The target was an MmcQ/YjbR family DNA-binding protein from Porphyromonadaceae.

Target sequence: MDLETLRSYSLSLPHATEEMPFGEDILVCKVAGKIFIVIWLGEGEPSISLKCDPDYAEELRDRYEGIQPGYHLNKRHWNSVYVDQLPDPLVTKLIRHSWNRVIAGLSRRRRMELQLEPLPE

Starting nanobody binder, numbered sequentially: DVQLVESGGGSVQAGGSLRLSCAASGRTSSIIAMAWFRQAPGKEREFVVAISWDGGFTSYADSVKGRFTISVDNAKDTVYLQMNSLKPEDTAVYYCAAFVIYAETDSYPNYWGLGTQVTVSS

Here is the predicted structure of the unmutated complex.
């Protein structure tokens, strides 16, 4: 899955916005002010960082070499996903999972105000 | 919070080399990437290079590719910039920056050092 498709898909999710906080080669997408995807571009193998349920993250890392622990103390909640090593349907499913994890962490009031419902994974 | 301290700046003749260091302290476990920016007198600050904290991703501005090399030493929480084949147009104050994600607050502040002067004479 190429960069343009990753970006376009991430922005198609409800209330998704994007920004480049740190040069042109790091793109973040947010929902309700919270990051659900970091897209790493530049030299090297393309990768994304996604939020994930800790038990599911461990299962994914055991099953796929292209899914590794995220950076530092965020290892329980974030995976590094090497998108060229994985089927596109799995990548988009994991993006939806990350978005769902982020909205699950919002207050009930905030979810109701924005009319946010979990996406089918 | 994260604090960044640059060192290694100085004066060299064109064709020379310098090695900059940026030491990080504080909540360094929340850093996901480090970068160098530079600002010459009368110009806007410009991107030079970035590296992921694990060292697996790098990105170089076209003007420095092949001459500059970034690396990270996680044991010392320090990033290095090896600058070779220096040119007068590389003269600038070089700033270290950190991209941080605090998972508990879902915030991502950027932190900046105070900068180190690099001067390249022709």
């Amino acid at each position: 899955m190429d960069l343009e498709t990753l970006r376009s898909y991430s922005l198609s999710l409800p209330h998704a916005t994007e920004e480049m906080p740190f040069g042109e080669d790091i793109l973040v997408c947010k929902v309700a002010g919270k990051i659900f995807i970091v897209i790493w571009l530049g030299e090297g193998e393309p990768s994304i960082s996604l939020k994930c349920d800790p038990d599911y993250a461990e299962e994914l890392r055991d099953r796929y070499e292209g899914i590794q622990p995220g950076y530092h103390l965020n290892k329980r909640h974030w995976n590094s996903v090497y998108v060229d090593q994985l089927p596109d349907p799995l990548v988009t499913k994991l993006i939806r999972h990350s978005w769902n994890r982020v909205i699950a962490g919002l207050s009930r009031r905030r979810r109701m105000e924005l009319q946010l419902e979990p996406l089918p994974e | 919070d994260v604090q960044l301290v640059e060192s290694g700046g100085g004066s060299v003749q064109a064709g020379g080399s310098l090695r900059l260091s940026c030491a990080a302290s504080g909540r360094t476990s929340s850093i996901i990437a480090m970068a160098w920016f530079r600002q010459a007198p009368g110009k806007e600050r410009e991107f030079v290079v970035a590296i992921s904290w694990d060292g697996g991703f790098t990105s170089y501005a076209d003007s420095v590719k092949g001459r500059f090399t970034i690396s990270v030493d996680n044991a010392k929480d320090t990033v290095y910039l090896q600058m070779n084949s220096l040119k007068p147009e590389d003269t600038a104050v070089y700033y270290c920056a950190a991209f941080v994600i605090y998972a508990e607050t879902d915030s991502y502040p950027n932190y900046w050092g105070l900068g180190t002067q690099v001067t390249v004479s022709s």

All structures and binding effects described here were predicted by computation, and none was measured experimentally.

The first trial changed binder Phe99 to Tyr and Asp106 to Trp, both in CDR3. The predicted effect was negative, and the starting design remained the baseline. Phe99 had rested against target Pro21, Phe22, Ile26 and Val28, while Asp106 had formed a salt bridge with target Lys51. A hydroxyl among nonpolar residues or a bulky ring in place of the charge might have been responsible, but the variant could not be placed reliably on the target.

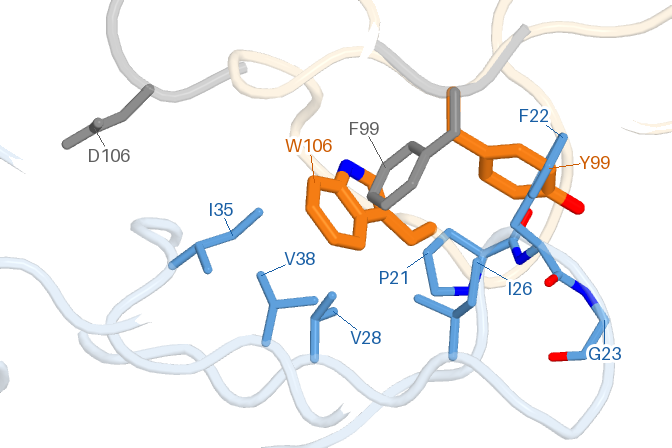
Phe99 to Tyr and Asp106 to Trp, overlaid on the earlier pose near target Phe22, Val28 and Ile35, with old side chains gray, new ones orange and target residues blue. These views use one predicted model apiece and draw its polar contacts as dashes; the text counts only contacts that most of the models share.

Thr58 to Ile in CDR2, combined with Phe99 to Ser, was expected to reduce affinity and was not kept. Binder Thr58 had made a backbone hydrogen bond with target Glu43, which Ile could in principle also make. Serine, however, was too small and polar to replace the ring at 99. This seemed the likelier cause, although the mutations were not separated and the new pose was uncertain.

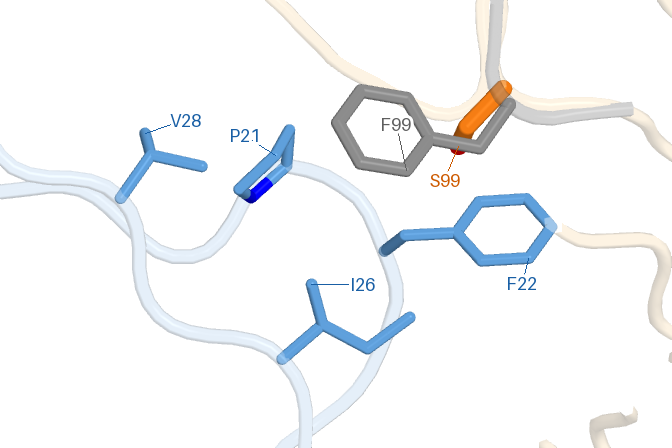
Phe99 to Ser, overlaid on the earlier pose beside target Pro21, Phe22, Ile26 and Val28.

For Asp54 to Val in CDR2, the predicted effect was strongly negative, so the baseline stood. Binder Asp54 had lain against target Tyr71, and no dependable pose emerged for the variant. That contact alone did not explain so large a loss; the branched, nonpolar valine may have suited the loop poorly.

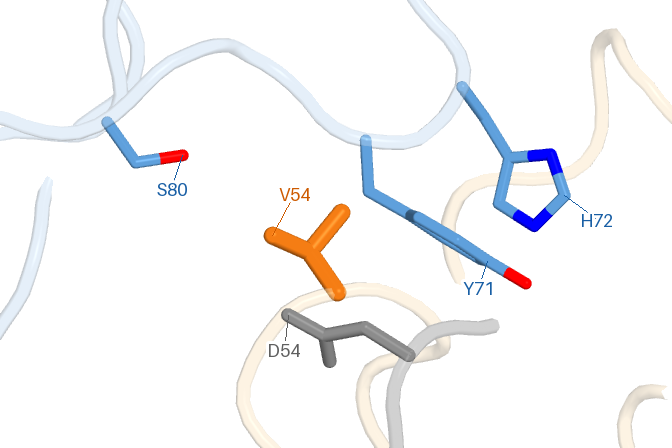
Asp54 to Val, with target Tyr71, His72 and Ser80.

The next trial paired Trp53 to Ser in CDR2 with Ala103 to Lys in CDR3. It was expected to reduce affinity and was discarded. Binder Trp53 had held no consistent target contact, and Ala103 had only grazed target Asn74. With the variant's placement unresolved, these sparse contacts offered no explanation.

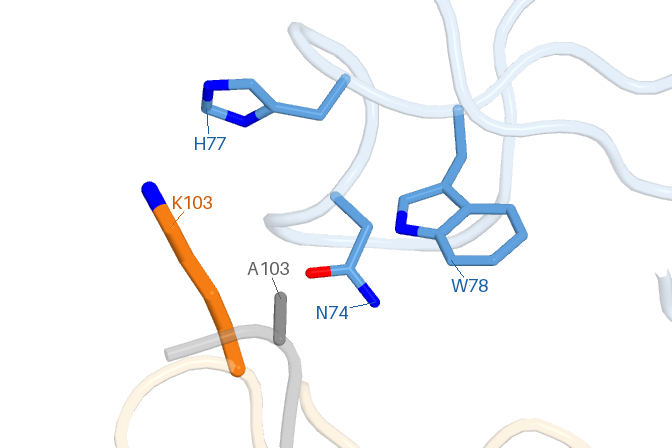
Ala103 to Lys, overlaid on the earlier pose near target Asn74, His77 and Trp78.

Changing Ala35 to Glu in CDR1 had a negative predicted effect, again leaving the baseline in place. The methyl group of binder Ala35 had touched target Phe22, as had binder Ala33 and Ala97. No trustworthy pose was obtained, but a larger, charged side chain probably fitted badly into the nonpolar space around that ring.

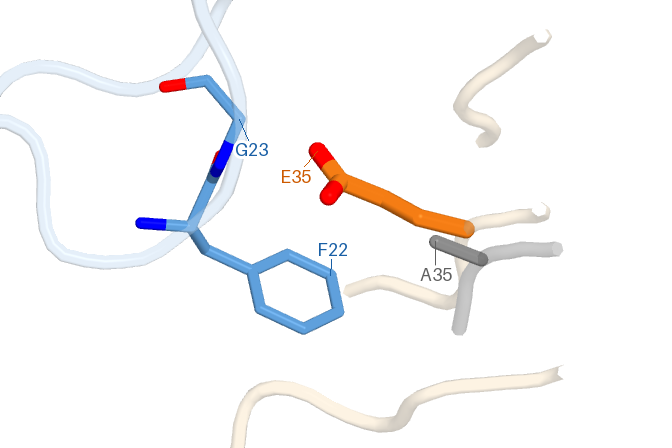
Ala35 to Glu, beside target Phe22 and Gly23.

Tyr108 to Phe and Asn110 to Asp, made together in CDR3, were expected to reduce affinity greatly and were dropped. Binder Tyr108 had hydrogen bonded to target Glu19 and Lys30, and Asn110 to the backbone of target Pro21. Phe lacked the hydroxyl, and Asp could not donate a hydrogen bond to a carbonyl. Either loss could have mattered, and the variant's binding geometry remained unclear.

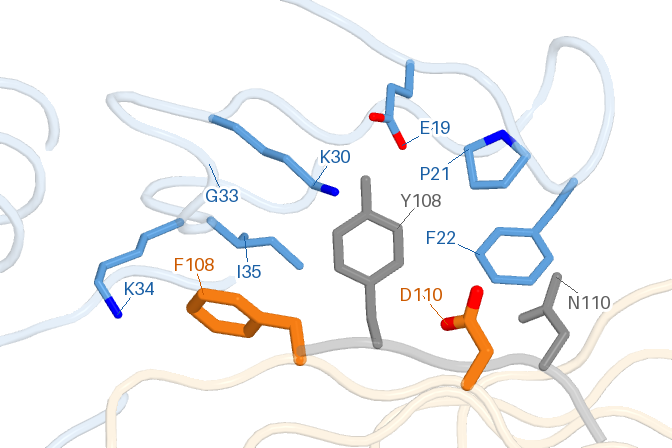
Tyr108 to Phe and Asn110 to Asp, near target Glu19, Pro21, Phe22 and Lys30.

With Ile101 to Leu and Pro109 to Ala in CDR3, the predicted effect was positive, and both mutations entered the baseline. Binder Ile101 had contacted target Ile35, whereas Leu also reached Leu73 and Trp78. Branching farther from the backbone plausibly let it fill this hydrophobic patch better. Binder Ile32 also gained contact with target Leu73. Position 109 had no lasting target contact in either form, but an effect on loop shape could not be excluded.

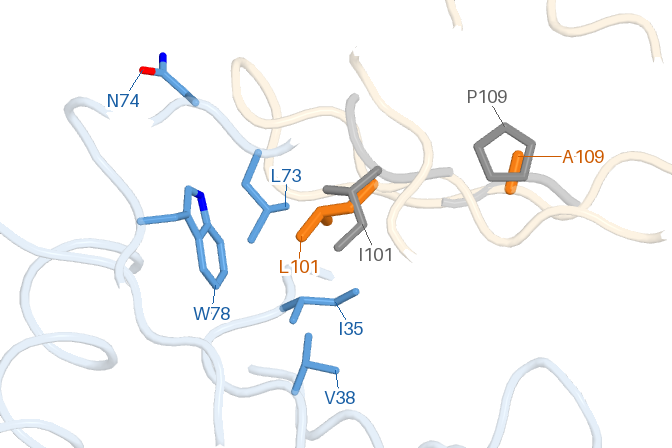
Ile101 to Leu and Pro109 to Ala, with target Ile35, Leu73 and Trp78.

Ile31 to Phe in CDR1, together with Leu101 to Asp, was expected to reduce affinity, and neither was retained. Binder position 31 merely exchanged a glancing contact with target His72 for one with Tyr71. Asp101 kept target Ile35 and formed a salt bridge with Lys51, but gave up Leu73 and Trp78. The new charge pair apparently did not repay the lost hydrophobic contact, though Phe31 may have contributed.

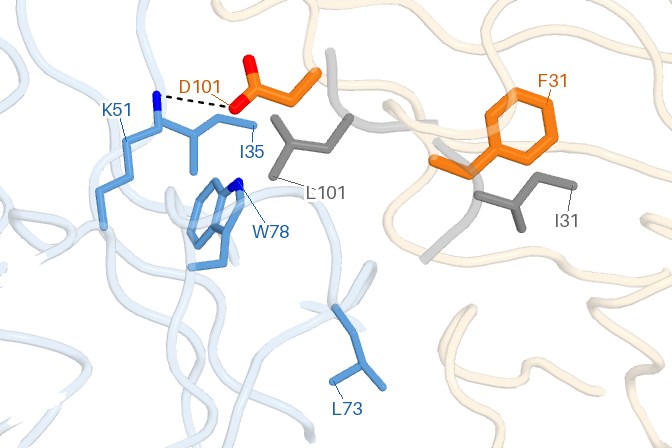
Leu101 to Asp and Ile31 to Phe, with target Ile35, Lys51, Leu73 and Trp78.

Two neighboring CDR3 mutations, Tyr102 to Asp and Ala103 to Ser, were expected to enhance affinity and were carried into the baseline. Binder Ala103 had by then settled against target Asn74, and Ser preserved that contact while adding a hydrogen bond to its backbone. Neither residue at 102 engaged the target consistently. The small hydroxyl offered a plausible explanation, but its contribution was not isolated.

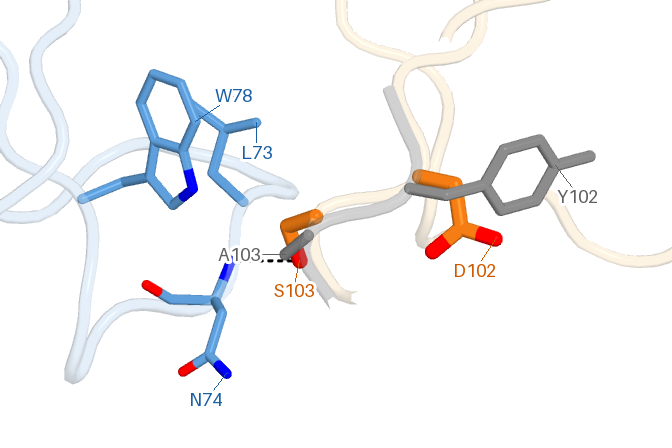
Tyr102 to Asp and Ala103 to Ser, near target Leu73, Asn74 and Trp78.

For Asp54 to Asn with Asp106 to Gly, the predicted effect was essentially neutral, so the baseline was unchanged. Binder Asn54, polar and shaped like Asp, maintained the contact with target Tyr71. Gly106 lost the salt bridge to target Lys51 and the contact with Lys34, yet kept a backbone hydrogen bond with Ile35. The salt bridge thus appeared dispensable here, although gains elsewhere might have masked a cost.

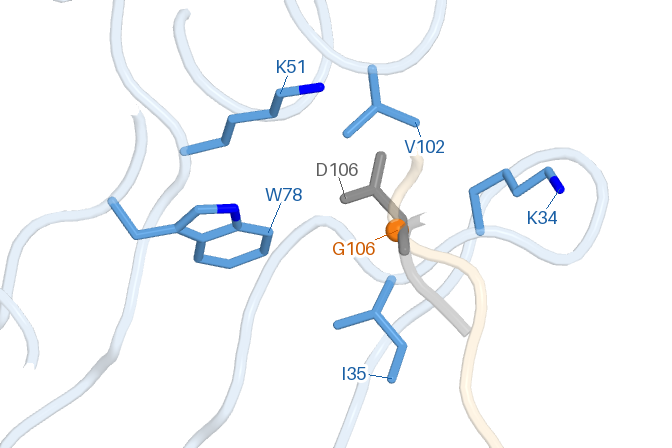
Asp106 to Gly, with target Lys34, Ile35 and Lys51.

Val100 to Thr in CDR3 had a negative predicted effect and was set aside. Neither side chain made regular contact with the target, so any influence was probably indirect. Binder Ile32 lost target His72 and binder Phe57 lost target Ile26, while other contacts formed. The added polarity may have disturbed how the loop sat against the nanobody itself.

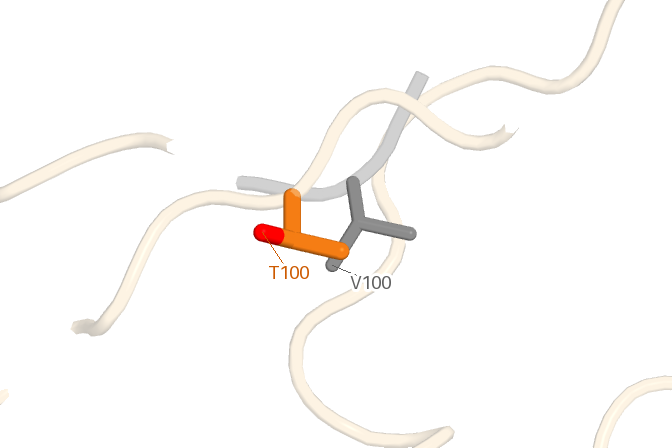
Val100 to Thr, with no target residue near enough to be shown.

The combination of Ala35 to Ser and Ala97 to Phe in CDR3 was expected to reduce affinity sharply and was rejected. Both binder alanines had bordered target Phe22. Phe97 still contacted it, but Ser35 only brushed it, and binder Ser103 lost its hydrogen bond to target Asn74. A second ring may have crowded the space that Phe22 occupied, or the hydroxyl may have been unwelcome there.

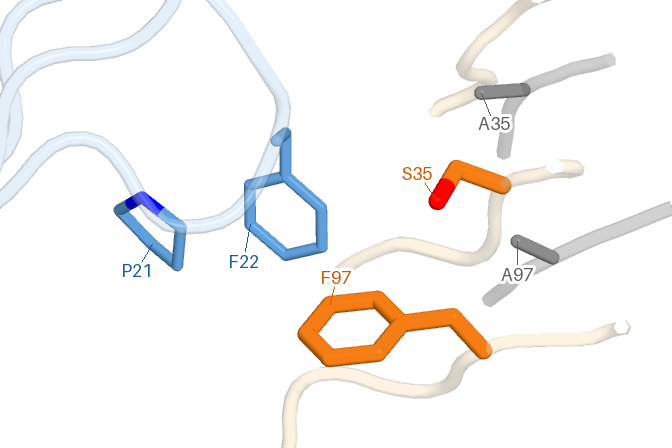
Ala35 to Ser and Ala97 to Phe, beside target Pro21 and Phe22.

In CDR2, Gly56 to Val and Ser59 to Arg gave a strongly negative predicted effect and were not adopted. Binder position 56 remained at the fringe of the interface. Ser59 had hydrogen bonded to target Asp25, whereas Arg bonded to the backbone of Glu24 and Leu41, without forming a salt bridge. Binder Phe57 also lost target Ile26. The long arginine may have displaced the loop, or valine may have strained a turn that needed glycine.

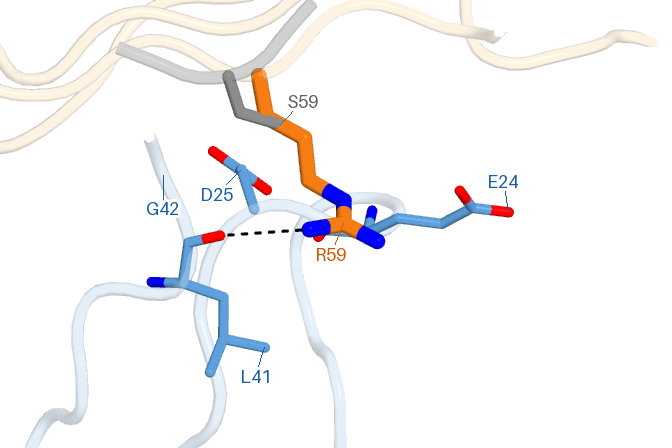
Ser59 to Arg, with target Glu24, Asp25, Leu41 and Gly42.

Ile31 to Leu with Ile32 to Thr, both in CDR1, was expected to reduce affinity, and the baseline was retained. A backbone hydrogen bond from binder position 31 to target His72 disappeared. Ile32 had spanned target Trp40, His72 and Leu73, but Thr reached only Trp40. The smaller, more polar residue probably covered this surface less well, though the two effects could not be separated.

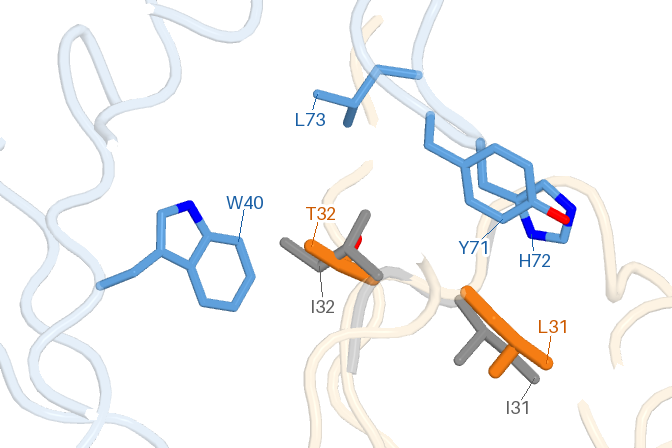
Ile31 to Leu and Ile32 to Thr, near target Trp40, Tyr71, His72 and Leu73.

The predicted effect of Tyr108 to Ser was positive, and this variant became the baseline. In the preceding baseline, binder Tyr108 had hydrogen bonded to target Glu19 and leaned on Pro21 and Ile35. Ser kept Ile35 and bonded to Lys30 instead. Binder Phe99 gained target Ile35, and binder Ser107 bonded to target Lys34, although some CDR1 and CDR2 contacts were lost. Removing the ring while keeping a hydroxyl may have let CDR3 settle more comfortably; the earlier Phe substitution had done the opposite.

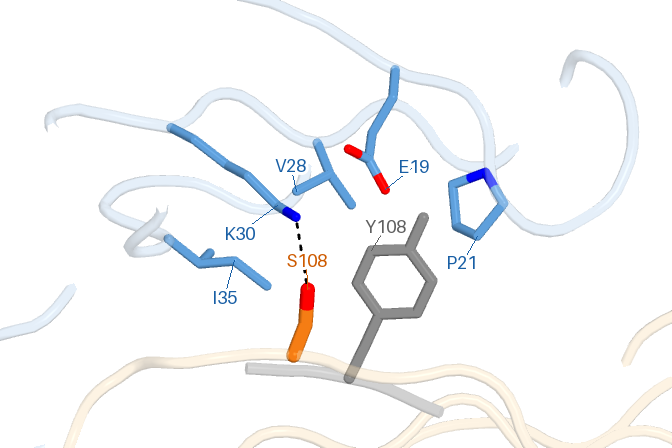
Tyr108 to Ser, with target Glu19, Pro21, Lys30 and Ile35.

Leu101 to Trp was expected to reduce affinity substantially, so Leu stayed. Despite its size, binder Trp101 contacted only target Ile35, losing Leu73 and Trp78. Binder Ala97 also lost target Phe22. The rigid indole presumably could not fit where leucine had, suggesting that shape mattered as well as hydrophobicity.

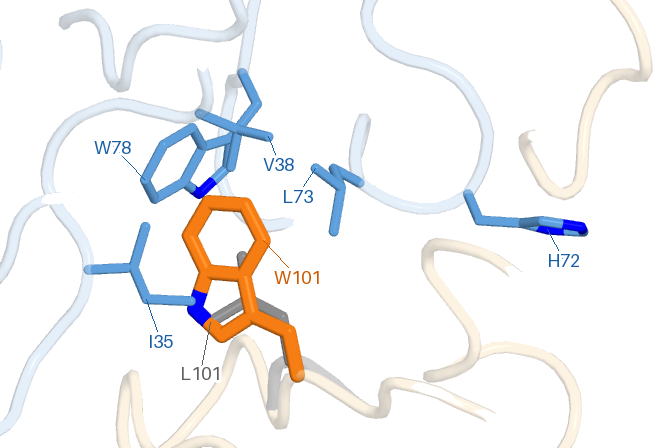
Leu101 to Trp, with target Ile35, Leu73 and Trp78.

Another trial combined Thr58 to Ile with Phe99 to Pro. Its predicted effect was strongly negative, and the baseline held. Binder Ile58 lost the backbone hydrogen bond with target Glu43. Phe99 had contacted target Pro21, Phe22, Val28 and Ile35, of which Pro retained only Phe22. Proline probably left this patch underfilled and may have distorted the backbone, but both loops had been altered.

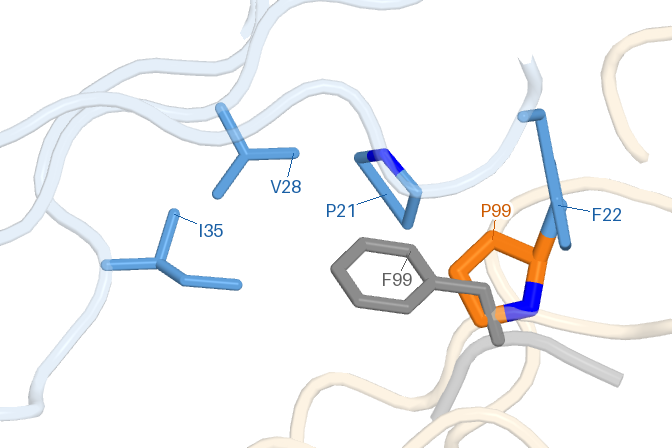
Phe99 to Pro, with target Pro21, Phe22, Val28 and Ile35.

On its own, Phe99 to Thr was expected to reduce affinity greatly and was not kept. Binder Thr99 likewise touched only target Phe22, and the bond between binder Thr58 and target Glu43 vanished too. This single mutation supported the inference that a large nonpolar ring at 99 anchored the interface.

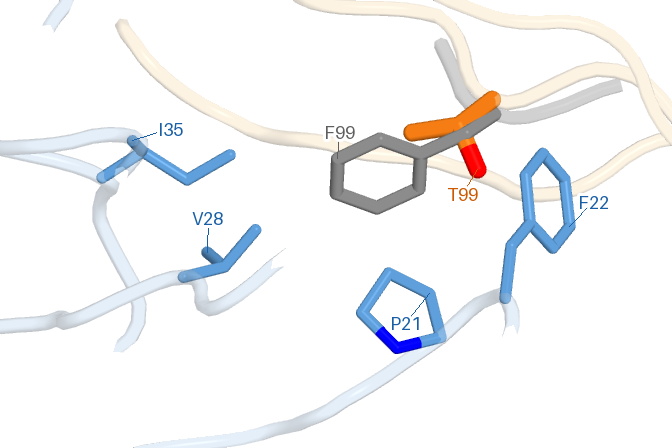
Phe99 to Thr, with target Pro21, Phe22, Val28 and Ile35.

The best design carried Ile101 to Leu, Tyr102 to Asp, Ala103 to Ser, Tyr108 to Ser and Pro109 to Ala, all in CDR3. Its interface was modelled with confidence, and it was expected to enhance affinity greatly relative to the starting design.

Final sequence: DVQLVESGGGSVQAGGSLRLSCAASGRTSSIIAMAWFRQAPGKEREFVVAISWDGGFTSYADSVKGRFTISVDNAKDTVYLQMNSLKPEDTAVYYCAAFVLDSETDSSANYWGLGTQVTVSS

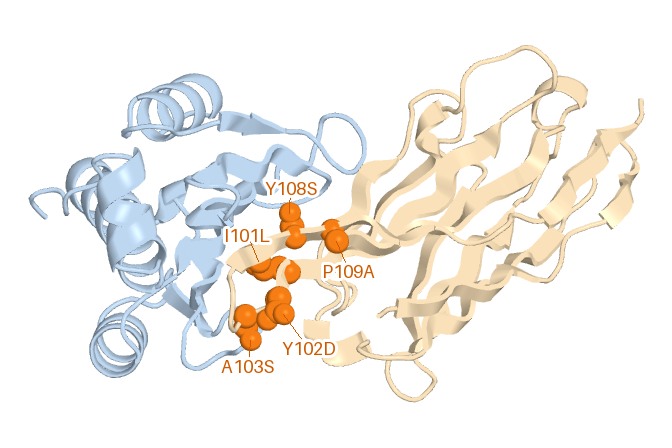
The whole final complex, with the target pale blue, the binder pale orange and side chains that differ from the start as orange spheres.

Overall, the predictions favored closely fitted hydrophobic contacts. Target Phe22 was surrounded by binder Ala33, Ala35, Ala50, Ala97 and Phe99, along with framework Phe37 and Phe47. The preferred residues were Phe at 99, alanines at 35 and 97, and Leu at 101 against target Ile35, Leu73 and Trp78. Binder Ile32 covered target His72 and Leu73, while Phe57, which was never varied, lay against target Ile26 and Trp40.

Around this core, the predictions favored small polar binder residues: Ser59 at target Asp25, Ser103 beside target Asn74, Ser108 at target Lys30, and Asp or possibly Asn at 54 against target Tyr71. Backbone hydrogen bonds from binder Thr58 to target Glu43 and from binder position 106 to target Ile35 completed the fit, with the Asp106 salt bridge seemingly optional. The predictions argued against a small residue at binder position 99, Trp at 101, Val at 54, Thr at 100 and charge at 35, and, less certainly because the mutations came in pairs, against charge at 101 and bulk at 59 or 97.